# Editing a minibinder against a bacterial RidA protein

The surface this binder covers, on a bacterial RidA family protein, is made of two helices and their neighboring loops. It is rich in glutamate and aspartate, with scattered lysines and a few nonpolar side chains. The binder, 76 residues long, lays two helices of its own across it.

Target sequence: MIERLETGARMSRIVKHNGTIYLCGQVCKDATQGIKEQTATMLEKVEDLLEQAGSDKEHMLSATIYIKDMKDFAAMNEVWDNWVPEGHAPARACVEASMARDVLLVEISVVAAEK

Starting binder: SAREREQARLLDMIRSKIRDVERALRIFIEGIEEAEKNGGAENPELAEKVAFRRRFLARLMERLAKVMERYAATLQ

The two are predicted to dock like this:
Amino acid sequence: MIERLETGARMSRIVKHNGTIYLCGQVCKDATQGIKEQTATMLEKVEDLLEQAGSDKEHMLSATIYIKDMKDFAAMNEVWDNWVPEGHAPARACVEASMARDVLLVEISVVAAEK
Amino acid sequence: SAREREQARLLDMIRSKIRDVERALRIFIEGIEEAEKNGGAENPELAEKVAFRRRFLARLMERLAKVMERYAATLQ
């Protein structure tokens, strides 16, 4: 049974199937800020959606990070490393990509397990 | 009851956010100690690193406070 939460015309923010949770792509709260703040608020939104879906950041399975420019890789990782629970890092990839809006520096796609 | 289930869920979230604050505080303190050893107050990169860690910690404390407020609302 597929459960869809916060469903609009173009996407659901949360999709659940067979104990697995798929989040739509998450970006920062304020795109006028630099990479560290964009990363931090992006991850806050991930955490909020996981909690809403009956999960948490200790139950992430996969994380794909899209970064606009690899010059920001180290700064993004400083935030990521502080945020990820010890011993519970997801399978992660980070790739350079063009963003839907020019001001966005980073986006993340997360898959998690239910608690 | 539904109220009791929500209270248990919020308490679990509070415990998780306490762990986040403890970790962020540890990381912030490590940054201060590094800056003290290396003259970091005079090094702009180290100073900004510490400043960001302080803001990151402050955001986590605010998020914890918000969940605590949600829990308190269930007591009325």

All structures and binding effects here, however plausible, are computed rather than measured. Each step edits the best design so far and is compared with it.

## 1. D20E+R59S

Does the D20E+R59S variant hold the target more tightly? Seemingly not; its predicted grip loosens sharply. In the starting binder, Asp20 on the first helix forms a salt bridge with target Lys57 while sitting near target Glu47, and Arg59 on the second pairs with target Glu44. The variant cannot be placed reliably on the target, and the effects of the two edits cannot be separated. Both are dropped.

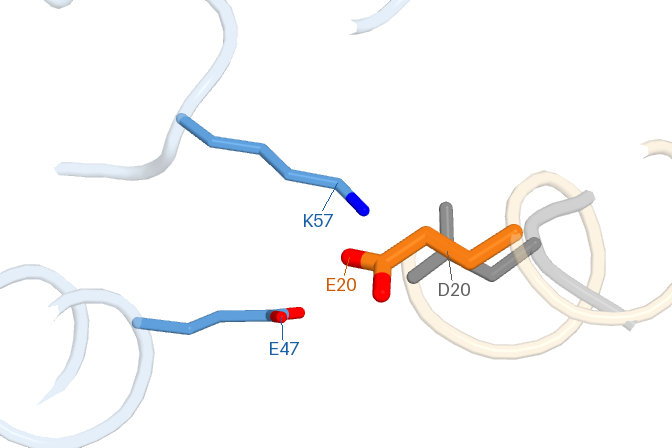
D20E overlaid on the earlier pose, with the old side chain in gray, the new one in orange, and target Glu47 and Lys57 in blue. In every panel, a dashed line is a polar contact in that particular model; the text follows the consensus of the predictions, so the two can differ.

## 2. K49L

At a best estimate, does K49L strengthen, weaken or preserve binding? Preserves it, by this prediction. Binder Lys49, on the second helix, only grazes target Glu78, whereas leucine rests against it. Binder Arg53 gains a salt bridge to that glutamate, while binder Phe52 loses touch with target Glu37. These shifts may cancel, and the starting design stays.

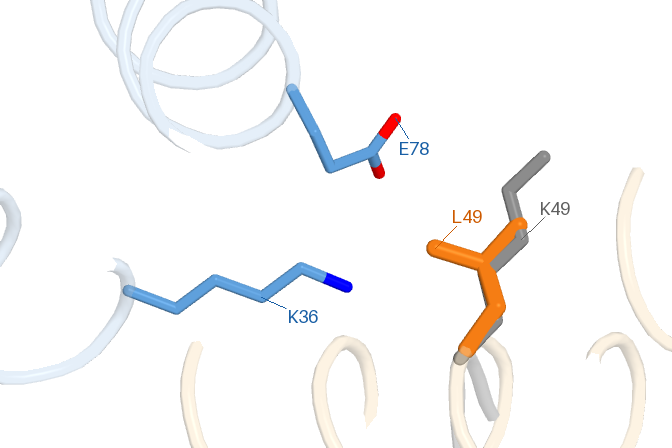
K49L beside target Lys36 and Glu78.

## 3. F52R

With F52R, is binding tightened or loosened? Greatly loosened, by the look of the prediction. Binder Phe52, on the second helix, lies against target Lys36, Glu37 and Val79; with arginine, no dependable pose emerges. The ring probably suits the valine and the carbon stems of its charged neighbors better than a charged group does. Phenylalanine stays.

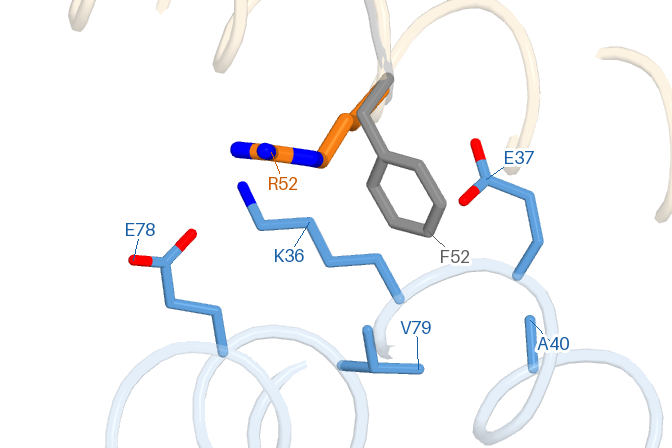
F52R overlaid on the earlier pose, among target Lys36, Glu37, Ala40, Glu78 and Val79.

## 4. D20E+R53M

Does D20E+R53M improve binding, or is it a liability? It is predicted to be a serious liability. Binder Arg53 has no consistent target contact to lose, yet the variant finds no convincing placement and is discarded. Suspicion falls on D20E, shared with step 1: a longer acid might press closer to target Glu47. That remains an inference, since D20E is not tested alone.

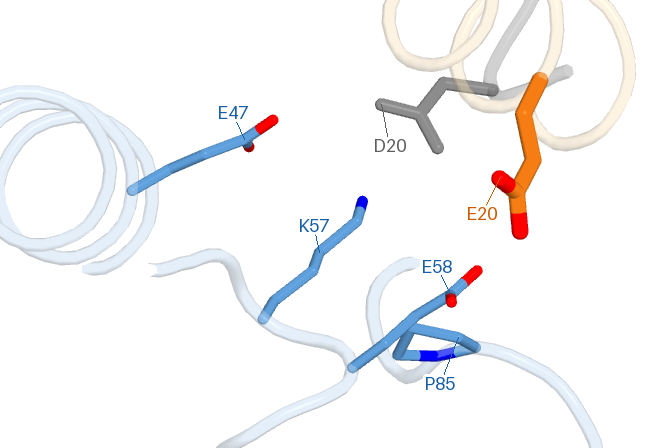
D20E overlaid on the earlier pose, near target Glu47, Lys57, Glu58 and Pro85.

## 5. R23K

Does the R23K variant hold on more tightly? Seemingly yes, in the model. Binder Arg23, on the first helix, only skims the target from Asn82 to Pro85. Lysine hydrogen-bonds to the backbone of target Asp81, Asn82 and Val84, and nestles against Asn82 and Glu86. Its compact ammonium group probably fits the carbonyl oxygens at this helix end better than arginine's broad tip. The variant becomes the best design so far.

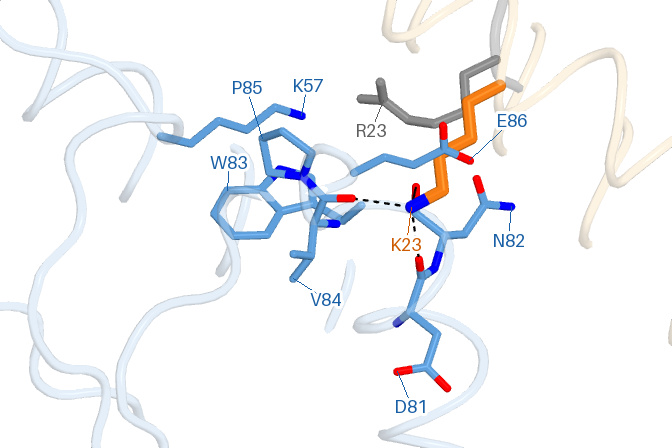
R23K with target Lys57 and the stretch from Asp81 to Glu86.

## 6. R59H

Should we expect R59H to strengthen, weaken or preserve binding? Preserve it, by the computed estimate. Binder Arg59 pairs with target Glu44 but also sits near the positive target Lys29. Histidine leans on Glu44 and hydrogen-bonds to it, while binder Arg63 picks up a salt bridge to the same residue. That compensation may explain the tie, and the edit is not kept.

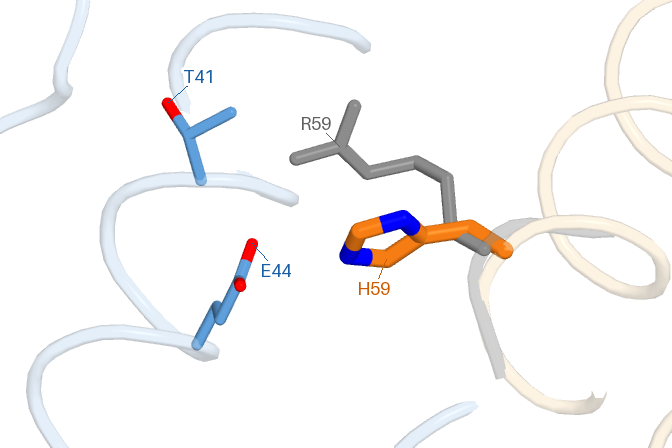
R59H beside target Thr41 and Glu44.

## 7. R63H

With R63H, does binding tighten or loosen? It loosens greatly, going by the model. Binder Arg63, on the second helix, lies along target Glu44 and forms salt bridges with target Glu47 and Asp48. Histidine keeps only the Glu44 contact, and binder Lys23 loses its backbone bond to target Asn82. A short, mostly neutral ring seems a poor match for this acidic cluster, so arginine stays.

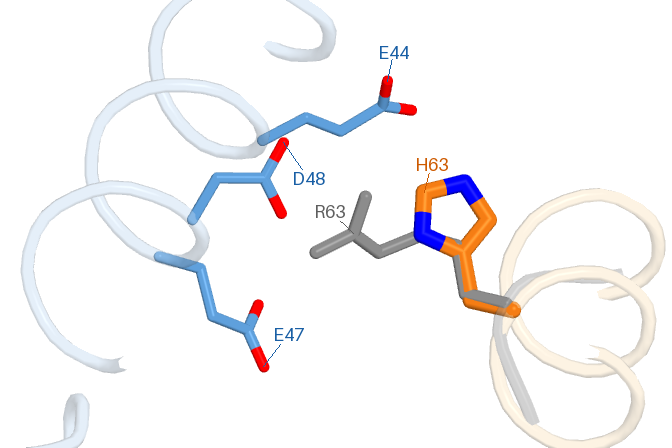
R63H facing target Glu44, Glu47 and Asp48.

## 8. S16L+K49R

Is S16L+K49R an improvement or a liability? It improves predicted binding. On the binder's first helix, Ser16 hardly reaches target Glu58, while leucine spreads over the target loop of Asp56, Lys57 and Glu58. On the second, Arg49 turns a glancing contact with target Glu78 into a salt bridge. Added packing, added charge pairing or both could be responsible. Both edits join R23K in the best design so far.

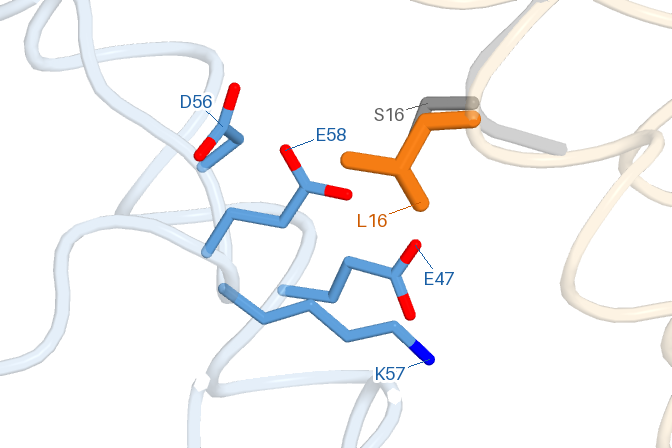
S16L with target Glu47, Asp56, Lys57 and Glu58.

## 9. K23N

Does the K23N variant grip the target more firmly? Seemingly not; its modelled hold loosens. Binder Asn23 hydrogen-bonds to target Asn82, backbone included, but gives up lysine's bonds to the backbone of target Asp81 and Val84. Binder Arg26 also loses a salt bridge with target Glu86, and binder Phe56 its contact with target Trp83. Asparagine apparently lacks the reach and charge for this site, so lysine stays.

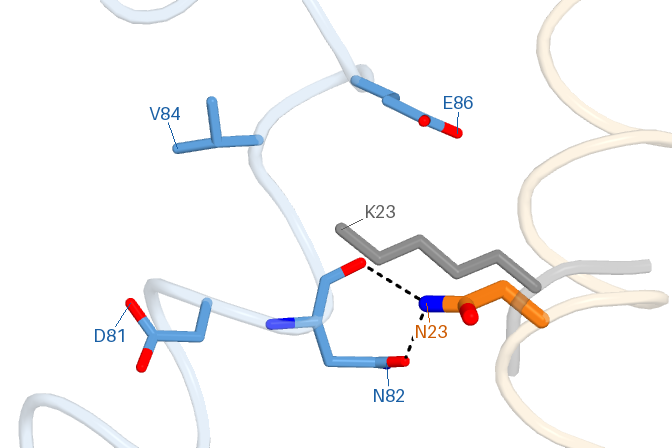
K23N among target Asp81, Asn82, Val84 and Glu86.

## 10. A58G

What is the best estimate for A58G: stronger, weaker or preserved binding? Preserved, as computed. Position 58, on the binder's second helix, makes no lasting target contact as either alanine or glycine. Glycine generally destabilizes helices, but no clear cost shows here. The edit is left behind.

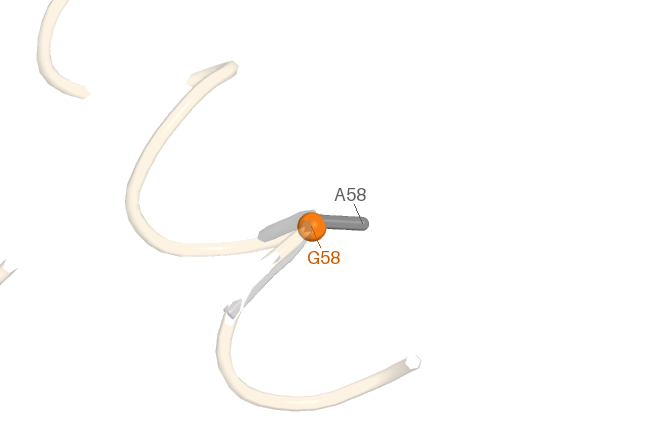
A58G, with no target residue close enough to be drawn.

## 11. F56I

With F56I, is binding tightened or loosened? Loosened, by the look of the model. Binder Phe56 reaches from the second helix to target Ala40, Asn82 and Trp83, whereas isoleucine merely brushes Ala40. Binder Lys23 and Arg26 also lose contacts with target Glu86. Being nonpolar is apparently not enough, and the ring's size and shape probably matter. Phenylalanine is retained.

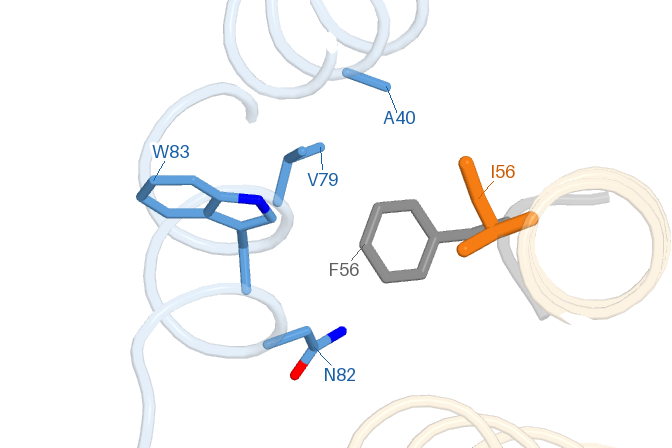
F56I near target Ala40, Val79, Asn82 and Trp83.

## 12. R63H

Now that the binder carries Leu16 and Arg49, does R63H improve binding, or is it a liability? It is a predicted liability, though a smaller one than in step 7. Histidine again touches target Glu44 and forfeits the salt bridges to Glu47 and Asp48. Target Glu51 switches partners, from binder Lys17 to binder Arg9 and Arg70, which seemingly does not cover the loss. Arg63 stays.

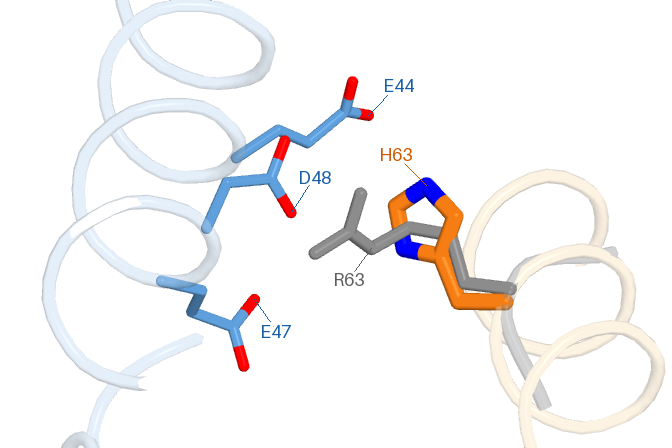
R63H alongside target Glu44, Glu47 and Asp48.

## 13. R59Y

Does the R59Y variant hold the target more tightly? Seemingly not; its computed grip is far looser. Tyrosine rests on target Glu44 with neither arginine's salt bridge nor histidine's hydrogen bond. Binder Arg63 also leaves Glu44 and gains a salt bridge with target Glu51. The bulky ring may be covering an acid without giving it a polar partner. The edit is dropped.

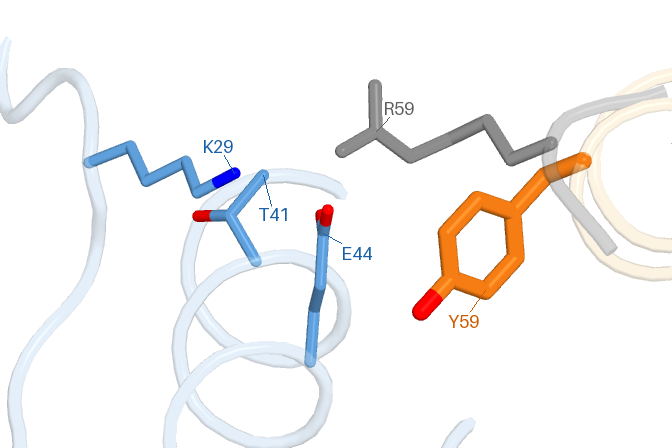
R59Y with target Lys29, Thr41 and Glu44.

## 14. I32R

Is I32R likely to strengthen, weaken or preserve binding? Preserve it, by this prediction. Neither isoleucine nor arginine at this spot on the binder's first helix stays in touch with the target. Extra positive charge seems to offer little without a partner in reach, and the edit is not adopted.

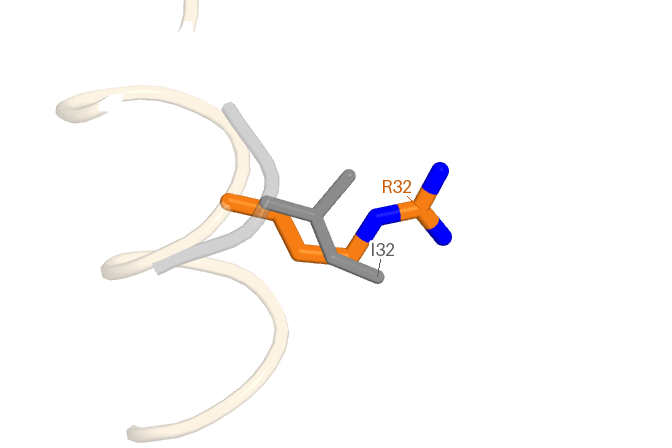
I32R, with no target residue near enough to show.

## 15. R49N

With R49N, is binding tighter or looser? Seemingly neither, in the model. The salt bridge from binder Arg49 to target Glu78 gives way to a hydrogen bond, and binder Glu48 comes near the similarly charged target Glu37. The bridge thus looks dispensable, hinting that Leu16 matters more in step 8. Arg49 remains.

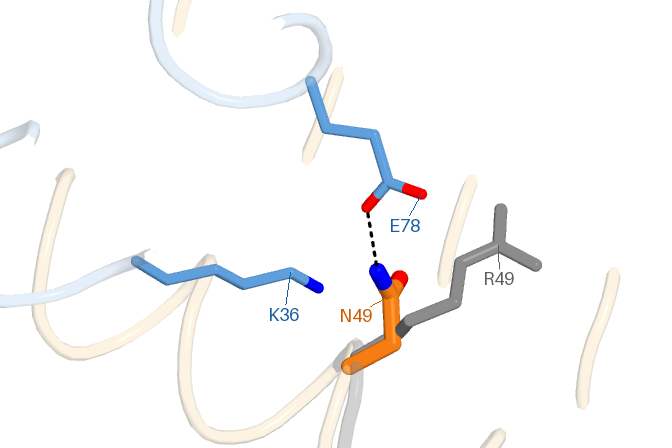
R49N beside target Lys36 and Glu78.

## 16. R49K

Does R49K improve binding, or is it a liability? Neither; it is predicted to be neutral. The restored binder lysine makes only fleeting contact with target Lys36 and Glu78. Because this variant undoes K49R but keeps S16L, it points to the leucine as the main source of step 8's gain. The best design so far keeps Arg49.

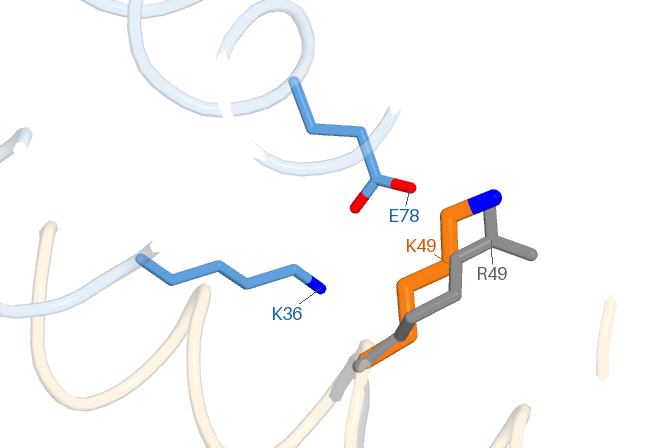
R49K next to target Lys36 and Glu78.

## 17. D20S

Does the D20S variant hold on more tightly? Seemingly yes, as modelled. Binder Ser20 replaces aspartate's salt bridge to target Lys57 with a hydrogen bond and removes a negative charge beside target Glu47. Elsewhere, binder Arg59 settles against target Glu44, binder Lys23 loses its backbone bond to target Asn82, and binder Arg63 loses its bridge to Glu47. Relief of repulsion plausibly outweighs those losses, which also fits the poor showing of both D20E variants. The edit is kept.

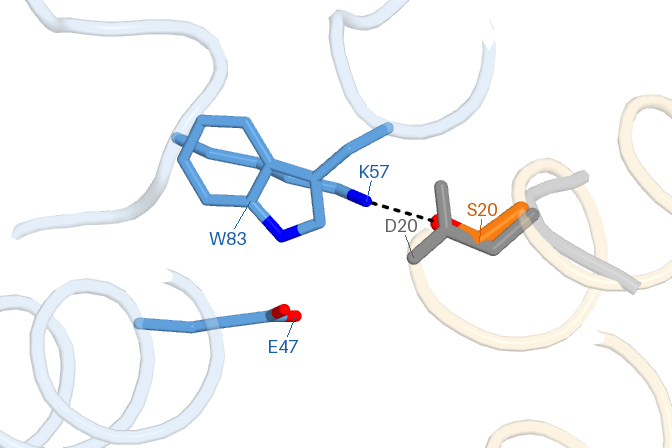
D20S with target Glu47, Lys57 and Trp83.

## What this target wants from a binder

The best design overall carries S16L+D20S+R23K+K49R. It is predicted to bind far better than the start, with a confidently modelled interface.

Final binder: SAREREQARLLDMIRLKIRSVEKALRIFIEGIEEAEKNGGAENPELAERVAFRRRFLARLMERLAKVMERYAATLQ

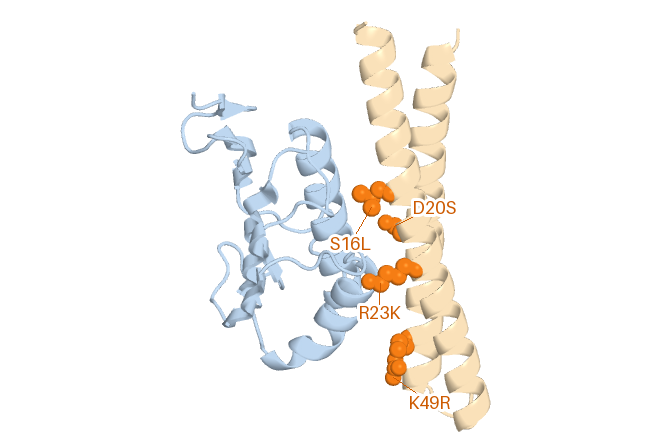
The whole final complex, with the target in pale blue, the binder in pale orange and side chains that differ from the start as orange spheres.

On the binder's first helix, the predictions favor leucine at 16 to cover the target's Asp56 to Glu58 loop, and a small, neutral hydrogen-bonding residue at 20, where target Lys57 and Glu47 present opposite charges. At 23 they favor lysine over arginine or asparagine for engaging the target backbone around Asp81 and Val84.

On the second helix, they favor phenylalanines at 52 and 56 over the target patch around Ala40, Val79 and Trp83. Position 59 does best as a polar partner for target Glu44, either arginine or histidine, and position 63 as an arginine reaching the acids around target Asp48. Binder positions 32, 49 and 58 tolerate the edits tried.

The predictions argue against replacing those phenylalanines with a charged or smaller residue, against tyrosine at 59 or histidine at 63, and against an acid at 20. Even on this acidic surface, positive charge appears to help only where the side chain's length and shape also fit.